Side-chain replacements in a minibinder against a bacterial ABM domain-containing protein

Target sequence: MQEVSIINHIVVPAGMQSVAESIRDQYIAYFKTQDGFVSSTFYRSLDTEADGSIKYVNTVVWQSFQHYQAVVNKGFSNPDGLNNDGYKVLGKGFPEPIRVSPGRYIIVADNQA

Starting binder sequence: SEREEARAELDSVRDDLYGLIGYSKRAGALSLRTLRIWRAFLRFVRDEIARLERSPAVTPEERAEVAELRVDLDEFLAEIEARIAAQ

Predicted complex (target, then binder):
């Protein structure tokens, strides 16, 4: 099985950090109920942007691309915060003014200390 | 502990609500998509407030904080719902 890492770069305006963290936590609470969820790590930048924004990175690891696809295909398109399977999660990603740059990755090297 | 968890949840709810209210005062026009996601998030905050209202780990002073949050949440959510309906 080839694990897939979903790595999202997130830009959060000043004053919205709690909102961003709560929304991310809701997604992780949902993902933890899904087959193939492996882990998630949430990073906050040590730097503050010139406009007061703070950057975050969220990682979600799935056992396989198929596991990841199964969750995505259930739909994050519900505008009222429920998935098509009835679980409470915010609809399509983070709202304005939070900006997200998503990406899908596989591990090509894993070096341990 | 349940006590520390209740305090942390109360702080999170407060920061969530006033973070979004504060941004709404600075924001220009918001898209329907954004308003619907904000509504969904505020409904989640409302569920968190309801849990705090029932929690035995919340002190009398904290119950006053939660009551104030409920009032502000209901008012803001009604505003967001009205803006959605106006689309």
């Amino acid at each position: 099985m080839q694990e897939v890492s979903i790595i999202n770069h997130i830009v959060v305006p000043a004053g919205m950090q709690s909102v961003a963290e709560s929304i991310r936590d809701q997604y992780i609470a949902y993902f933890k109920t899904q087959d193939g969820f492996v882990s998630s790590t949430f990073y906050r930048s040590l730097d503050t942007e010139a406009d007061g924004s703070i950057k975050y990175v969220n990682t979600v690891v799935w056992q396989s691309f198929q596991h990841y696809q199964a969750v995505v295909n259930k739909g994050f398109s519900n505008p009222d915060g429920l998935n098509n399977d009835g679980y409470k999660v915010l609809g399509k990603g983070f709202p304005e003014p939070i900006r997200v740059s998503p990406g899908r990755y596989i591990i090509v090297a894993d070096n341990q200390a | 502990s349940e006590r520390e968890e209740a305090r942390a949840e109360l702080d999170s709810v407060r920061d969530d609500l006033y973070g979004l209210i504060g941004y709404s005062k600075r924001a220009g026009a918001l898209s329907l998509r954004t308003l619907r996601i904000w509504r969904a998030f505020l409904r989640f905050v409302r569920d968190e407030i309801a849990r705090l209202e029932r929690s035995p780990a919340v002190t009398p002073e904290e119950r006053a904080e939660v009551a104030e949050l409920r009032v502000d949440l209901d008012e803001f959510l009604a505003e967001i719902e009205a803006r959605i309906a106006a689309q």

The target site combined a helical face (S18, V19, S22, I23, Q26) with loop residues, including M16, P79, D80, K88, L90 and the stretch from K92 to P97. The 87-residue binder met it with two helices, the first lying mainly against the target's M16 to S22 and the second reaching across the helical face and loops. All structures and binding outcomes described here were computed, not measured. Each mutant was made from the best design so far, the incumbent, and compared with it; replacements always refer to the binder.

(1) When D16N and W38Y were applied, contact with the target was predicted to strengthen. In helix 1, N16 kept the aspartate's hydrogen bonds to target S18, S22 and the V19 backbone. In helix 2, Y38, like the tryptophan, rested on target P95 and hydrogen-bonded to the E96 backbone. Nearby contacts grew, with binder L20 reaching V19, Y23 reaching E96 and R33 bonding to the F94 backbone. Neither replacement could be credited alone, and both passed into the new incumbent.

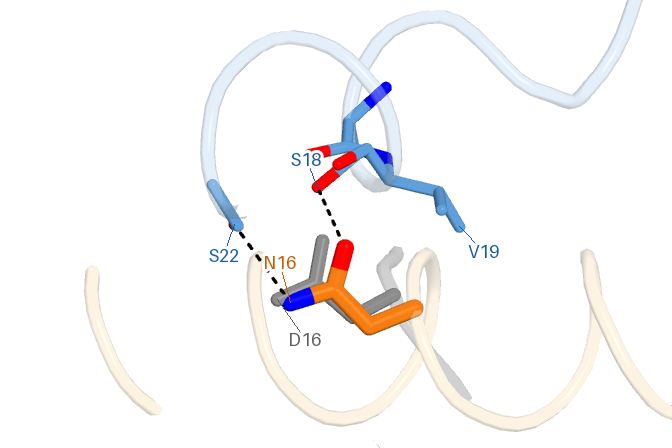
D16N beside target S18, V19 and S22, with the old side chain gray, the new one orange and target residues blue. Each close-up shows one of several predicted models, with close polar atoms joined by dashes; only those that persist from model to model count as bonds in the text.

(2) Against the target, the S12L and R33L mutant was predicted to perform far worse than the incumbent. No reliable pose emerged. S12 had only grazed the target, whereas R33, in helix 2, had hydrogen-bonded to its K92 and F94 backbone. Leucine's side chain cannot make such bonds, which may explain the loss.

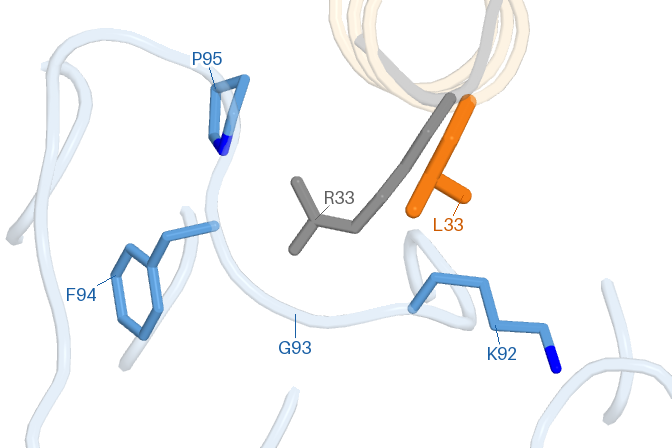
R33L, laid onto the earlier design's pose, near target K92 to P95.

(3) In the presence of S31E and R33K, modelled binding appeared greatly diminished. The binder's placement became uncertain. Lysine kept the charge but may have lacked arginine's reach to the target backbone. Alternatively, glutamate at loop position 31 may have repelled target E96, which the serine had brushed.

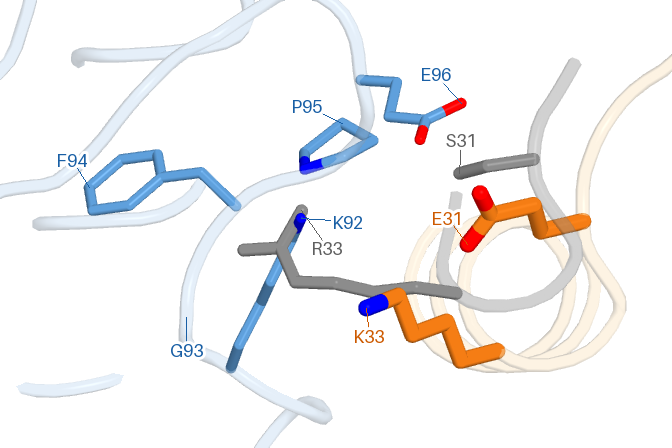
R33K and S31E near target K92 to E96.

(4) Carrying I37V and Y38D, the predicted complex appeared far less stable than the incumbent. Both original residues had lain against target P95. Although no dependable pose was available, shortening one and exchanging the other's ring for a carboxylate plausibly uncovered the proline and put like charge near E96.

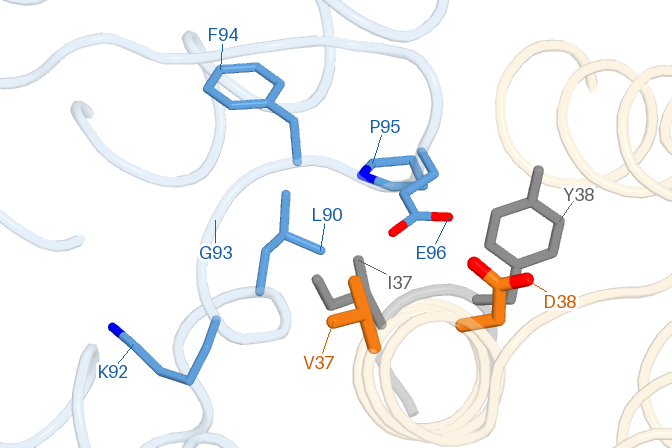
I37V and Y38D near target L90 and K92 to E96.

(5) When Y23F and Y38L were applied, contact was expected to weaken sharply. The binder found no settled position. Y23, in helix 1, had lain on target E96 and P97 and now lost its hydroxyl. Leucine at 38 offered neither a ring for P95 nor a side-chain donor for the E96 backbone, both of which tryptophan and tyrosine possess.

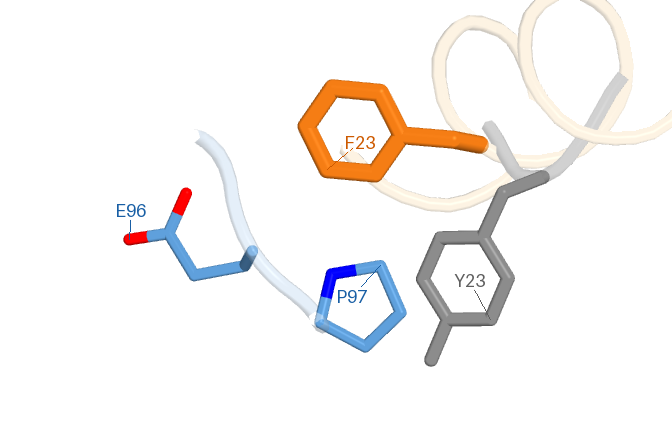
Y23F beside target E96 and P97.

(6) The Y23F and S31T mutant was predicted to perform far worse than the incumbent. F23 kept target P97 but traded E96 for M16, T31 skimmed E96 as serine had, and binder R36 gained P79. These modest shifts did not explain so large a drop, though its recurrence with Y23F suggested that the hydroxyl mattered.

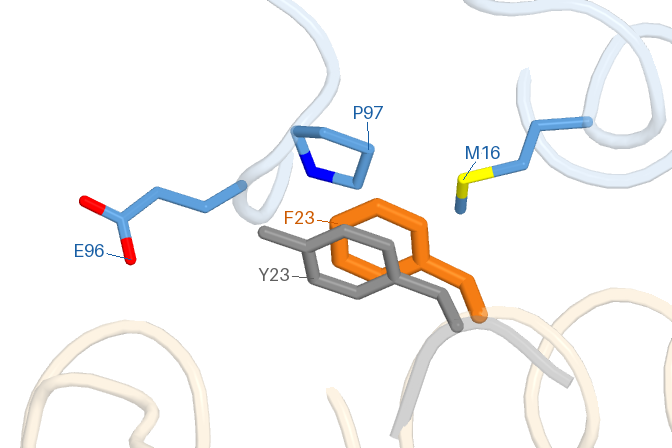
Y23F among target M16, E96 and P97.

(7) In the presence of L30P and F41Y, predicted binding appeared severely diminished. No pose could be trusted. F41, in helix 2, had nestled among target V19, S22, I23 and L90, a largely nonpolar patch where a hydroxyl might be costly to bury. L30 had scarcely met the target, but proline could have distorted the binder's loop.

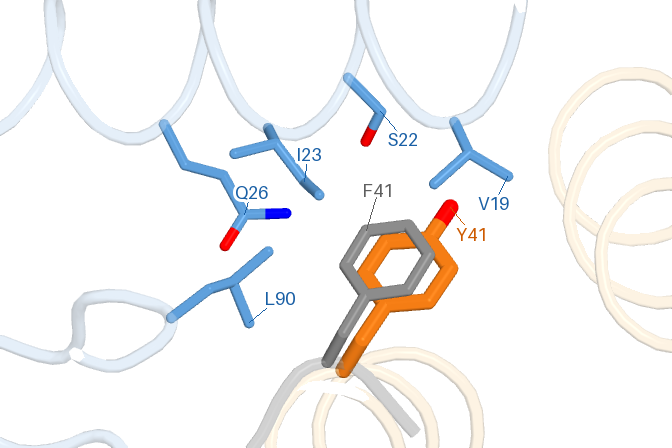
F41Y among target V19, S22, I23, Q26 and L90.

(8) Carrying T34V and F41L, the modelled complex appeared much less stable. Its geometry was left in doubt. T34, in helix 2, had touched target P95 and E96 and hydrogen-bonded to the latter's side chain and backbone. Valine keeps threonine's shape without its hydroxyl, while leucine may have underfilled the space F41 had occupied.

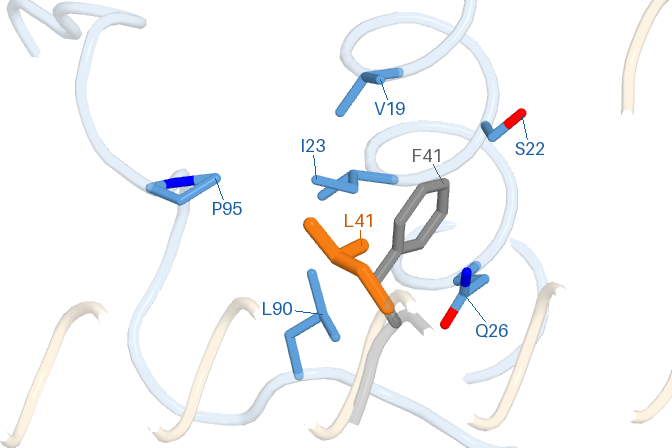
F41L, laid onto the earlier design's pose, among target V19, S22, I23, Q26, L90 and P95.

(9) When S12R and I37M were applied, contact was predicted to strengthen. R12 made a backbone hydrogen bond with target S18, which the incumbent's serine had only grazed. M37 retained P95 and added F94, perhaps because its longer, flexible chain followed the target loop more closely. Their separate contributions were unknown, and both were carried into the new incumbent.

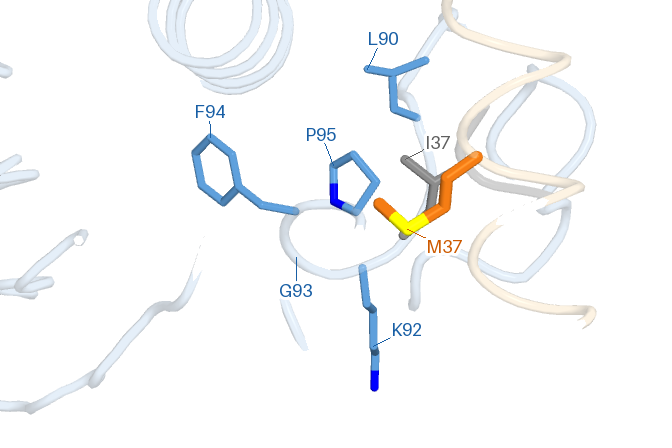
I37M near target L90 and K92 to P95.

(10) The N16H and R43N mutant was predicted to fare far worse than the incumbent. H16 still bonded to target S18 but lost the hydrogen bonds to S22 and V19. In helix 2, position 43 exchanged a glancing contact with D80 for one with K88, and binder F41 lost L90. Either replacement might have shifted the binder's seating.

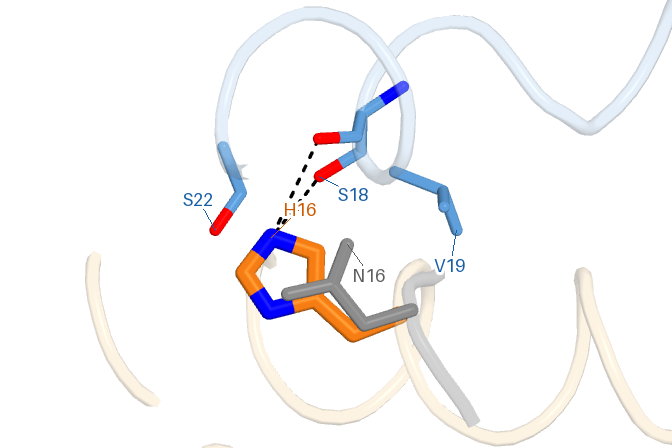
N16H beside target S18, V19 and S22.

(11) In the presence of R39I and F41Y, computed binding appeared greatly diminished. There was no credible pose. Isoleucine could not maintain the salt bridge from R39, in helix 2, to target D80. This second setback with F41Y also cast suspicion on its hydroxyl, without isolating it.

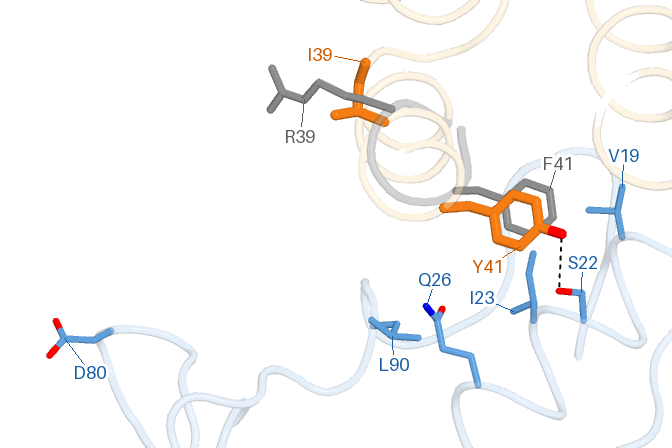
F41Y and R39I with target V19, S22, I23, Q26, D80 and L90.

(12) Carrying R12Y and L30M, the predicted complex appeared far less stable. The binder could not be placed with confidence. A rigid ring may have fitted poorly beside target S18, but R12's bond there involved backbone and L30 had hardly reached E96, so the contacts offered little explanation.

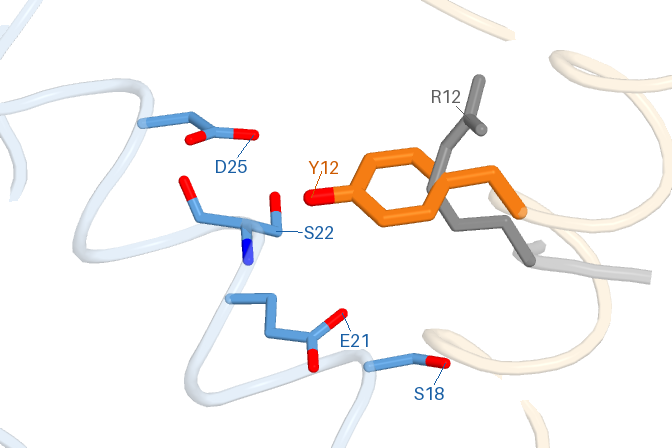
R12Y near target S18, E21, S22 and D25.

(13) When R12A and N16T were applied, contact was expected to weaken markedly. A12 made no lasting contact, T16 leaned on target V19 without any of the asparagine's hydrogen bonds, and binder L20 lost M16. Helix 1 thus seemed to have lost its polar attachment, possibly because threonine was too short.

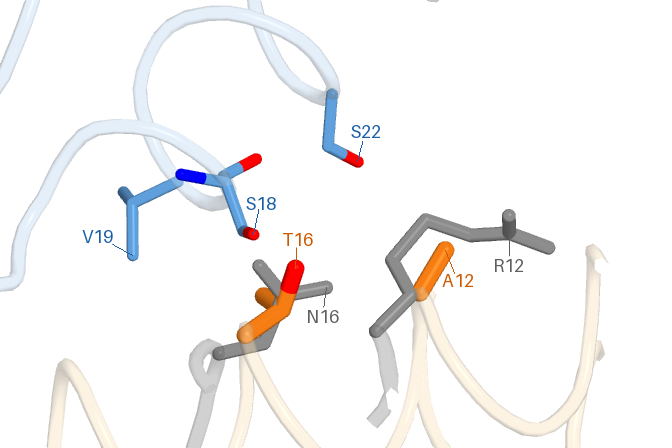
N16T and R12A near target S18, V19 and S22.

(14) The N16R and R33Y mutant was predicted to perform on par with the incumbent. R16 hydrogen-bonded only to target S18 but lay along S18, V19 and S22. Y33 preserved the bond to the K92 backbone and added P79. Binder M37 gained P79 and L90, while L20 lost V19. Extra packing may have offset the missing hydrogen bonds, and the incumbent was retained.

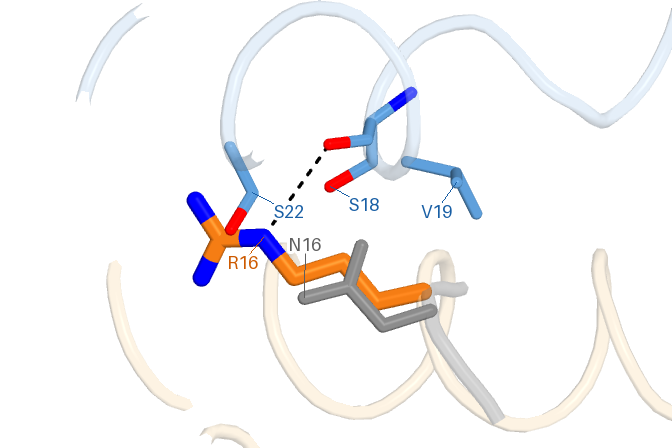
N16R beside target S18, V19 and S22.

(15) In the presence of D15A and R33I, modelled binding appeared severely diminished. No pose was well defined. D15, in helix 1, had rested against target S18, and alanine offered less surface. Isoleucine, like leucine earlier, had no side-chain donor for the K92 backbone, a bond that arginine and tyrosine had both made.

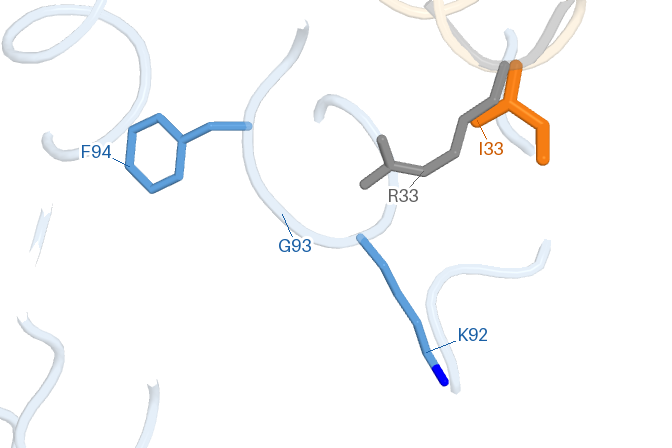
R33I, laid onto the earlier design's pose, near target K92, G93 and F94.

(16) Carrying N16D and R36K, the predicted complex appeared about as stable as the incumbent. D16 reproduced the asparagine's contacts, suggesting that shape mattered more than charge between these two. K36, in helix 2, kept target P79 and added a salt bridge to D80. Binder A40 gained L90 while Y23 lost E96. With no clear net gain, the incumbent stood.

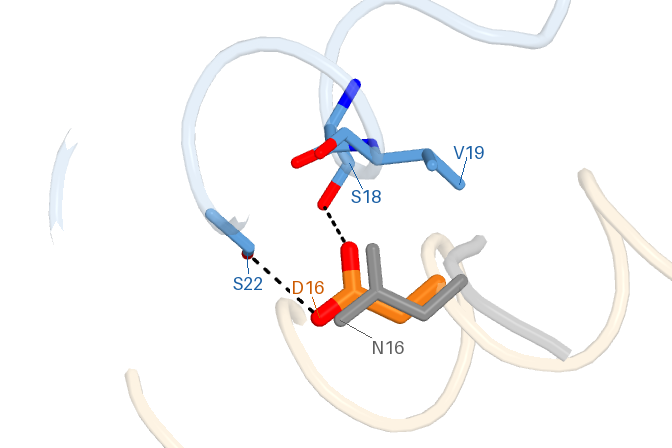
N16D beside target S18, V19 and S22.

The best design overall was mutant 9, which carried S12R, D16N, I37M and W38Y. It had a confidently modelled interface and was predicted to bind better than the starting design.

Final binder sequence: SEREEARAELDRVRDNLYGLIGYSKRAGALSLRTLRMYRAFLRFVRDEIARLERSPAVTPEERAEVAELRVDLDEFLAEIEARIAAQ

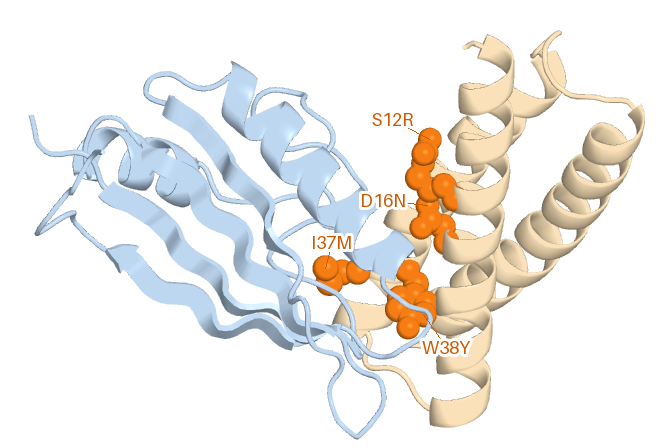
The final complex, with the target pale blue, the binder pale orange and side chains that differ from the start as orange spheres.

Because replacements came in pairs, the preferences of this target remain inferences. On binder helix 2, the predictions favored phenylalanine at 41 against target V19, I23 and L90, methionine at 37 along F94 and P95, and a hydrogen-bonding aromatic at 38 over P95 and E96. They also favored threonine at 34 and a long donor at 33, arginine or tyrosine, for the K92 backbone. Salt bridges from binder R39 to D80 and D47 to K88 completed this side.

On helix 1, the predictions favored arginine at 12 beside target S18, tyrosine at 23 against E96 and P97, and asparagine or aspartate at 16 to bond with S18, V19 and S22; arginine at 16 was tolerated alongside Y33. Choices to avoid, each seen only in mutants with large predicted losses, included leucine, isoleucine or lysine at 33, aspartate or leucine at 38, tyrosine or leucine at 41, phenylalanine at 23, and histidine or threonine at 16.